User: A tryptophan, with its broad aromatic ring, sits on a strand of my target, a DUF952 domain-containing protein from Propionibacteriaceae. What does the surrounding site want from an antibody Fv?

Target: MNDFLPLWHIAHRADWEAALADGVYLHSTRGRTLGEEGFIHCSYPHQIGVVARTFYADDPEPLVILEIDRTKLGATKVRVESVEGVGYPHLYGPLPTAAVELMRALAFDEDGALMLGDPEDPATGEPPVEDDPIKEMFSAGS

Starting Fv: VH: QITLKESGPTLVKPTQTLTLTCTVSGFSVKRYIVNWIRQPPGKALEWLGVIYSNNAAVYNAAFMSRLTITKDNSKNQVVLTMNNMDPVDTATYYCARTSQTSGYNGFDYWGQGTLVTVSS VL: DIQMTQSPSSLSASVGDRVTITCKASQDIGIELAWYQQKPGKAPKLLIYDASRRQTGVPDRFSGSGYGTDFTFTISSLQPEDIATYFCQQPNSEYITFGQGTKLEIK

Structure prediction before any mutation:
């Protein structure tokens, strides 16, 4: 039933940008790695607000939400595991950067309100090119 | 200018299948999240479901056995299909975008709605 | 599912009055609550998100507060164009739910 919900992950933008060079992303929740946690902590869309406020509200680093296509995870498995009575999707293995289809900036304003940005191309940070046959031809590889 | 517009039949007979199309301009349904909501006359809003950028859909449990939401990215359209219509399904049907820039906890743009009457 | 209960169900007030509407969630939703205005024959319009923040272009007379399960929406000085039905909504679960609405009239 949750097998086809989108998977989202909050990342430091700098960590994502560094991961692009390697082709894999190896971080988990703020300040922890896949190696330390054993998995990359993800969330479903409706859980992102709680995760952001719980772990990132005082994080000074620029943040992004990574929107993950689970069909591109290769050998990495998704397991739904309970954290304080709530099921969260966890990635047991690296996140291939090619599995991230979209990203959005995530920030808190000075009053602590969660702000989400418009969609960005994960590879460039620029707005995605619209679905236009001519534009599609020029944007192949994004 | 962001707009959403619902189109389809305004009268459906009981047991028939309703198909409504939400045509979107000013943003891409490929990249944004769109919902269907309905409102029976004089009653509260009922959320029907959502389709995410990756084509995954989530449905209200009360409707999930007869409800399908799909999209056509090339036409910038989101389509609601609802089987086995009944007179209690008479309502104004809206499509609406999940807010991306207002903390994601609301629907920032709505279509004007289309009244669908289910009557023999 | 998270149930949202509004009160009152209807309300009559004079221009210039302070109007207060409440919304109660069946379980803790933090600050994740939105308020909408719906005029007759029109689609809802988002006024307040995250319990207390005004959507862009919404007049200062509209405000919201609360957290957890108890939320309040206030119009500080009622205007004639504020005749509408007002709804709360939670987006903090897999399934979205709305309050049953409060119909506001000018007397």
């Amino acid at each position: 039933m949750n097998d086809f919900l989108p998977l989202w992950h909050i990342a430091h933008r700098a960590d994502w940008e560094a991961a692009l060079a390697d082709g894999v992303y190896l971080h988990s929740t703020r300040g922890r790695t896949l190696g330390e946690e054993g998995f990359i902590h993800c969330s479903y869309p409706h859980q992102i607000g709680v995760v952001a406020r719980t772990f990132y509200a005082d994080d000074p680093e620029p943040l992004v939400i990574l929107e993950i296509d689970r069909t591109k995870l290769g050998a990495t498995k998704v397991r739904v595991e309970s954290v304080e009575g709530v099921g969260y999707p966890h990635l047991y293995g690296p996140l291939p950067t090619a599995a991230v289809e979209l990203m959005r900036a995530l920030a808190f304003d000075e009053d602590g309100a969660l702000m989400l940005g418009d969609p960005e191309d994960p590879a460039t940070g620029e707005p995605p090119v619209e679905d236009d046959p001519i534009k599609e031809m020029f944007s192949a590889g994004s | 200018q962001i707009t959403l517009k619902e189109s389809g039949p305004t009268l459906v007979k009981p047991t028939q299948t309703l198909t409504l199309t939400c045509t979107v301009s000013g943003f891409s349904v490929k990249r944004y999240i769109v919902n269907w909501i309905r409102q029976p006359p004089g009653k509260a809003l009922e959320w029907l479901g959502v389709i995410y950028s990756n084509n995954a859909a989530v449905y209200n449990a009360a409707f999930m056995s007869r409800l399908t939401i799909t999209k056509d990215n090339s036409k910038n359209q989101v389509v609601l299909t609802m089987n086995n219509m009944d007179p209690v399904d008479t309502a104004t049907y809206y499509c609406a975008r999940t807010s991306q820039t207002s903390g994601y906890n609301g629907f920032d743009y709505w279509g004007q709605g289309t009244l669908v009457t289910v009557s023999s | 599912d998270i149930q949202m209960t509004q009160s009152p169900s209807s309300l009559s007030a004079s221009v210039g009055d302070r109007v207060t509407i409440t919304c109660k969630a069946s379980q803790d939703i933090g600050i994740e609550l939105a308020w909408y205005q719906q005029k007759p024959g029109k689609a809802p319009k988002l006024l307040i998100y995250d319990a207390s923040r005004r959507q862009t272009g919404v007049p200062d007379r509209f405000s919201g507060s609360g957290y957890g399960t108890d939320f309040t929406f206030t119009i500080s000085s009622l205007q004639p164009e504020d005749i509408a039905t007002y709804f709360c909504q939670q987006p903090n679960s897999e399934y979205i739910t709305f309050g049953q609405g409060t119909k506001l009239e000018i007397k």

Model: That tryptophan is target W8. Binder residues are labelled heavy or light and numbered sequentially along each chain, not by an antibody scheme. Every structure and binding outcome here is computed rather than measured.

User: Will heavy R31Y with light P91Y let the binder engage the target more strongly?

Model: Yes, more strongly, by prediction. In CDR-H1, the tyrosine keeps the arginine's packing against target L102, P119 and P128 and its backbone hydrogen bond to target R104. A ring plausibly suits that nonpolar patch. Light 91, in CDR-L3, only grazes target H46 either way, while heavy Y104 gains contact with target P45. Neither substitution can be credited alone. Both carry forward into the parent, meaning the best design so far.

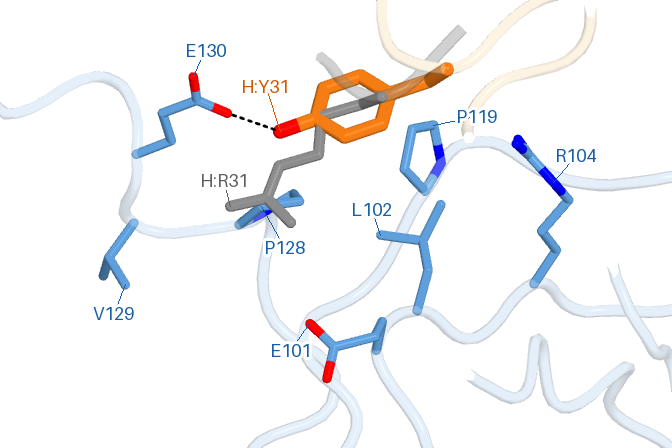
Heavy R31Y beside target L102, R104, P119 and P128, with the old side chain gray, the new one orange and target residues blue. Only one of the repeated predictions is pictured each time, with dashes for its possible hydrogen bonds; the discussion ignores those that don't recur across predictions.

User: Would heavy K30N with light S93H tighten or loosen the grip?

Model: Neither, the prediction suggests, so the parent stays. Heavy 30, in CDR-H1, has no lasting target contact as lysine or asparagine, and light 93, in CDR-L3, merely brushes target H46 in both forms.

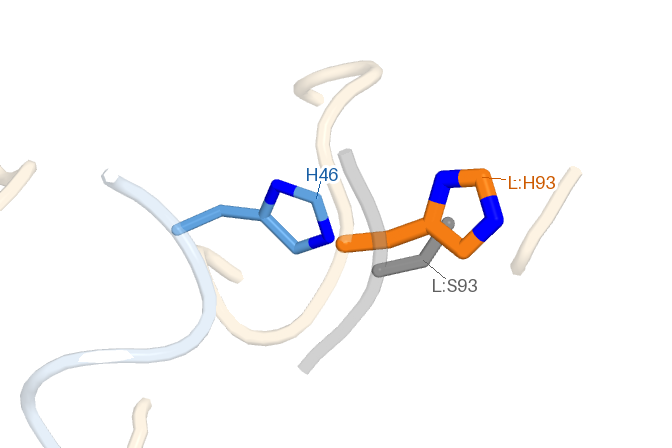
Light S93H beside target H46.

User: What's the verdict on heavy Y52I, heavy G103M and light Y49L?

Model: Unfavourable, with much weaker predicted binding. In the parent, heavy Y52 of CDR-H2 rests against target L5, P6 and P45, heavy G103 of CDR-H3 makes no stable contact, and framework light Y49 skims target A113. The variant cannot be placed reliably, so its contacts offer no explanation. Losing the heavy Y52 ring or crowding CDR-H3 are both possibilities.

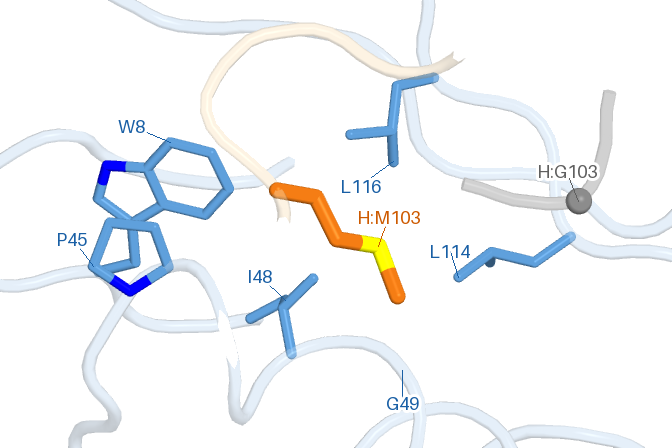
Heavy G103M, laid onto the parent's pose, near target W8, I48, L114 and L116.

User: Is binding diminished in the variant with heavy Y31R and V58T?

Model: No, predicted binding is about the same, and the parent is retained. The restored arginine keeps the tyrosine's contacts and adds salt bridges to target E130 and D131. In CDR-H2, heavy 58 trades packing on target L5 for glancing contact, while heavy A57 gains a backbone hydrogen bond to target N2. Gains and losses may cancel, or the salt bridges may be worth little in competition with water.

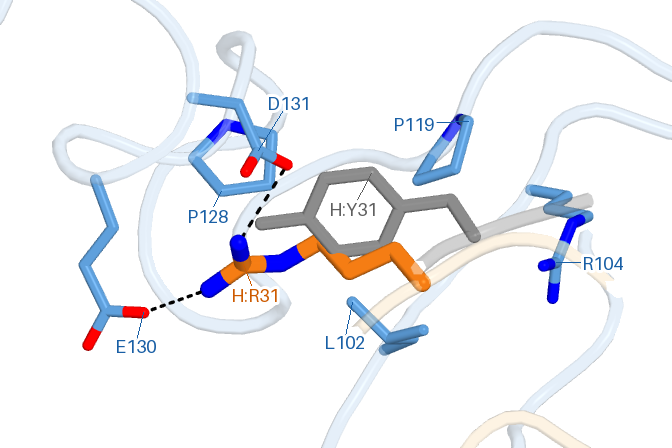
Heavy Y31R near target L102, P119, P128, E130 and D131.

User: How does heavy Q100I with light Y49F stack up against the parent?

Model: Behind it on predicted binding. Heavy Q100, in CDR-H3, lies against target L116 and hydrogen-bonds to it backbone to backbone. Isoleucine hardly reaches that residue, and heavy Y104 loses its packing there too. A β-branched side chain may change how the loop meets the strand, although light 49 also loses its faint contact with target A113.

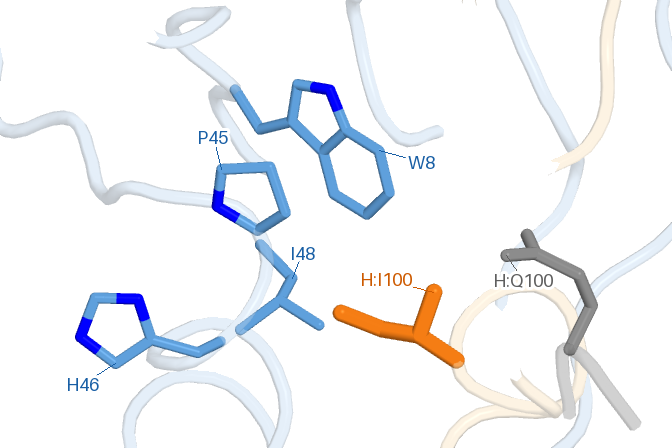
Heavy Q100I, with the parent laid onto the new pose, shown with target W8, P45, H46 and I48.

User: Sort heavy Y31Q with light E32S into a bin: stronger binder, weaker binder, or no change.

Model: A much weaker binder, as modelled, and the pose shifts. Light E32, in CDR-L1, packs and forms a salt bridge with target R53 on a helix, whereas the short, neutral serine does neither. Heavy Q31 keeps the backbone bond but loses target L102. Either loss could contribute.

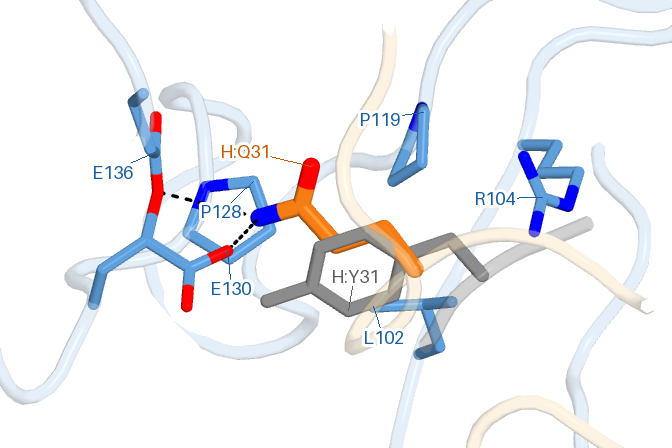
Heavy Y31Q near target L102, R104, P119 and P128.

User: Will heavy Y104E with light R53K make the binder engage more strongly?

Model: No, it is predicted to engage far less strongly. Heavy Y104, in CDR-H3, covers target W8, P45, I48 and L116, while glutamate just grazes the tryptophan. A carboxylate probably fits this hydrophobic patch poorly. In CDR-L2, light K53 keeps the hydrogen bond to the backbone of target D111 but stops packing against that residue. A new salt bridge from heavy K30 to target D131 doesn't compensate.

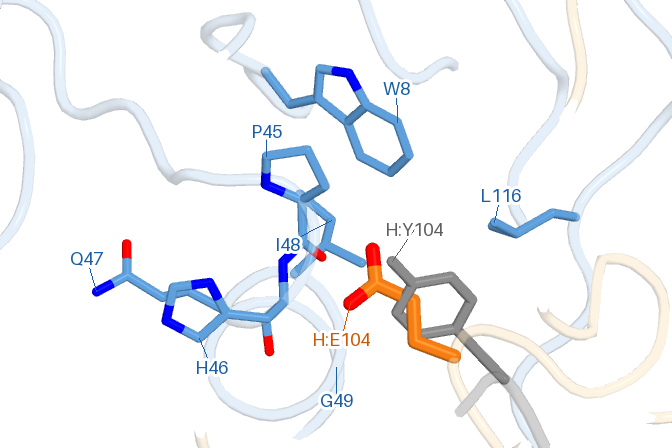
Heavy Y104E near target W8, P45, I48 and L116.

User: Would heavy S53T with heavy A57T tighten or loosen the grip?

Model: Tighten it, according to the prediction, and both join the parent. These CDR-H2 positions touch the target only lightly before and after, heavy 53 at target E67 and heavy 57 at target N2, so their own contacts don't explain the gain. Elsewhere, heavy K30 gains packing and a salt bridge with target D131, perhaps through a small adjustment of the loops.

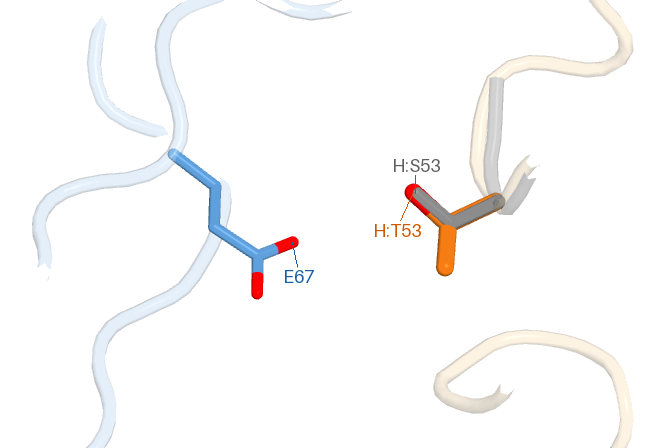
Heavy S53T beside target E67.

User: What's the verdict on heavy G103L with heavy Y104R?

Model: Unfavourable, with weaker computed binding. The leucine packs against target W8, I48, I65, L114 and L116, well beyond the glycine's reach. The arginine, however, leaves the tyrosine's place on target W8 and L116 for target G49, close to the like charge of target R53. The backbone bond to target L116 passes from heavy Q100 to heavy T101, and heavy K30 loses target D131. Repulsion and loop rearrangement may outweigh the added packing.

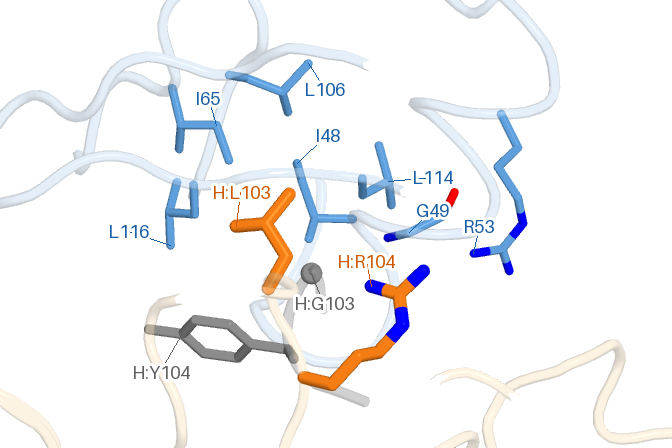
Heavy G103L and Y104R near target I48, G49, R53, L114 and L116.

User: Is binding diminished with heavy T53Y and light R53W?

Model: Yes, it is predicted to be. Heavy Y53 reaches further than threonine, packing against target P6 and E67 and hydrogen-bonding to target W8 and E67. Light W53 still lies along target D111, G112 and A113, but without the arginine's hydrogen bond to the backbone. Heavy K30 also loses target D131. Those losses may cost more than the tyrosine adds.

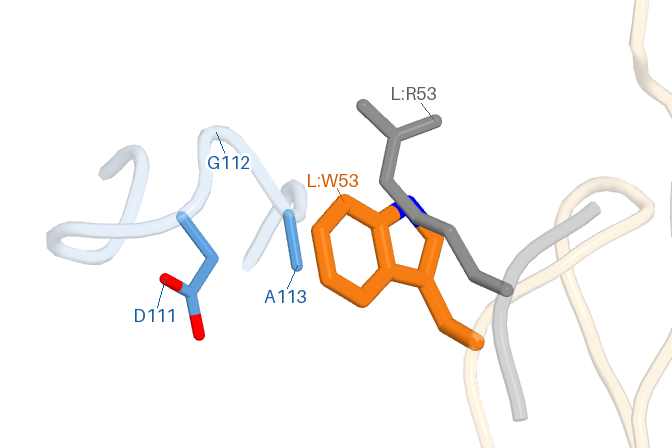
Light R53W beside target D111, G112 and A113.

User: How does heavy G103Y with light R53K compare with the parent?

Model: Far behind it in modelled binding. The tyrosine settles on target I48 and L114, which glycine only brushes, but heavy Q100 loses its hydrogen bonds to the backbone of target L116 and G117. Bulk may pry the loop off that strand. Light K53 keeps its hydrogen bond but gives up packing on target D111 and G112, so the blame may be shared.

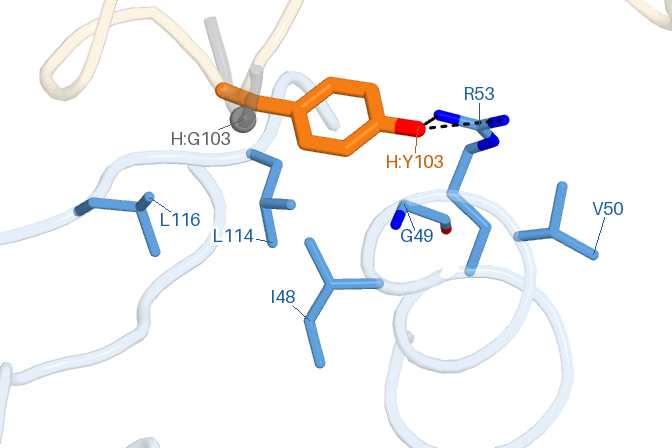
Heavy G103Y near target I48, R53, L114 and L116.

User: Which bin for heavy T101S, heavy Y104P and light Y91V: stronger, weaker, or no change?

Model: Stronger, by prediction, and all three carry forward. Heavy 104 moves from target W8 and L116 to target I48 and L114. Proline keeps the contact nonpolar and may stiffen CDR-H3. Heavy 101, in the same loop, still only skims the strand around target M115, and light 91 stays at the fringe of target H46. The gain comes despite heavy K30 losing packing on target D131 and heavy Q100 losing its bond to target G117. No substitution is isolated here.

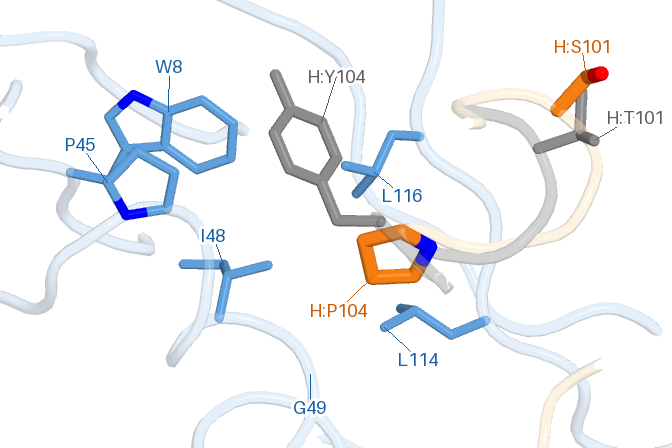
Heavy Y104P and T101S near target W8, I48, L114 and L116.

User: Will heavy S101T, heavy G103I and light I31L strengthen engagement?

Model: No, expected binding is far weaker. Heavy I103 gains packing on target W8, I48 and L116, but heavy P104 loses target I48 and L114, and heavy Q100 loses its backbone bond. Heavy 101 remains peripheral, and light 31, in CDR-L1, still rests on target R53, which gains a salt bridge from light D50. The likeliest reading is that a large side chain at heavy 103 displaces its neighbours.

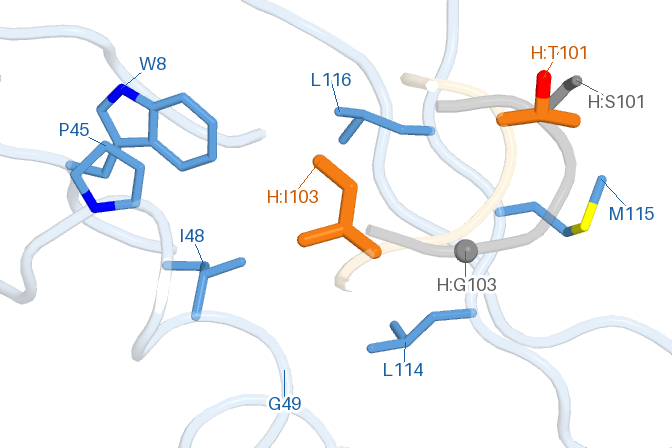
Heavy G103I and S101T near target W8, I48, L114, M115 and L116.

User: Would heavy Y32E with light D50N tighten or loosen the grip?

Model: Loosen it greatly, as computed. Heavy Y32, in CDR-H1, hydrogen-bonds to target D118 and lies against target P119. Glutamate exchanges both for a salt bridge with target R104, apparently a poor trade. Light 50, in CDR-L2, has only marginal contact either way, but light E32 stops packing against target R53, which may also matter.

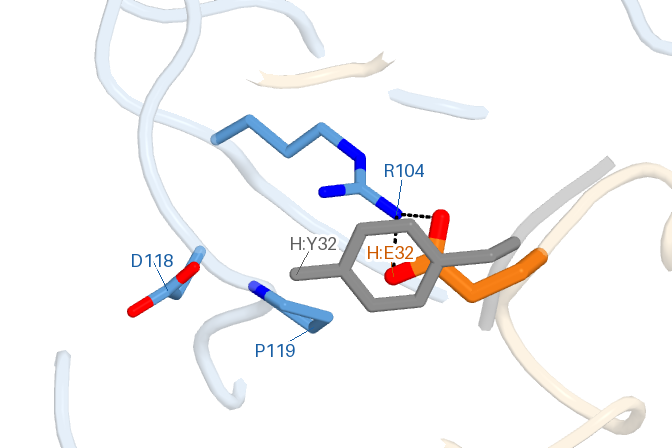
Heavy Y32E near target R104, D118 and P119.

User: Which design comes out best overall?

Model: The one carrying heavy R31Y, S53T, A57T, T101S and Y104P, plus light P91V. It is predicted to bind far better than the start, with a confidently modelled interface.

Its sequence: VH: QITLKESGPTLVKPTQTLTLTCTVSGFSVKYYIVNWIRQPPGKALEWLGVIYTNNATVYNAAFMSRLTITKDNSKNQVVLTMNNMDPVDTATYYCARTSQSSGPNGFDYWGQGTLVTVSS VL: DIQMTQSPSSLSASVGDRVTITCKASQDIGIELAWYQQKPGKAPKLLIYDASRRQTGVPDRFSGSGYGTDFTFTISSLQPEDIATYFCQQVNSEYITFGQGTKLEIK

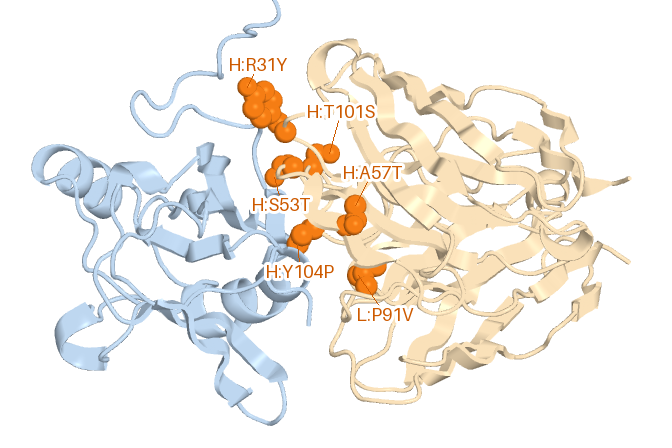
The final complex, with the target pale blue, the binder pale orange and side chains that differ from the start as orange spheres.

User: So what does this target want from a binder?

Model: Substitutions always come in groups here, so each preference is an inference. In CDR-H3, the predictions favour an uncharged ring at heavy 104, proline or tyrosine, against the hydrophobic patch around target I48. They also favour glycine at heavy 103 and glutamine at heavy 100, whose backbone pairs with target L116.

In the other heavy loops, they favour tyrosine at heavy 32 for target D118 and P119, tyrosine at heavy 52 for target L5, P6 and P45, and tyrosine or arginine at heavy 31 to span target L102, P119 and P128. Threonines at heavy 53 and 57 help as a pair. On the light chain, they favour acidic light E32 facing target R53, and light R53 both packing and hydrogen-bonding at target D111.

They disfavour charge at heavy 104, bulk at heavy 103, and new side-chain contacts gained at the cost of existing hydrogen bonds to the target's backbone, especially the one from heavy Q100 to target L116.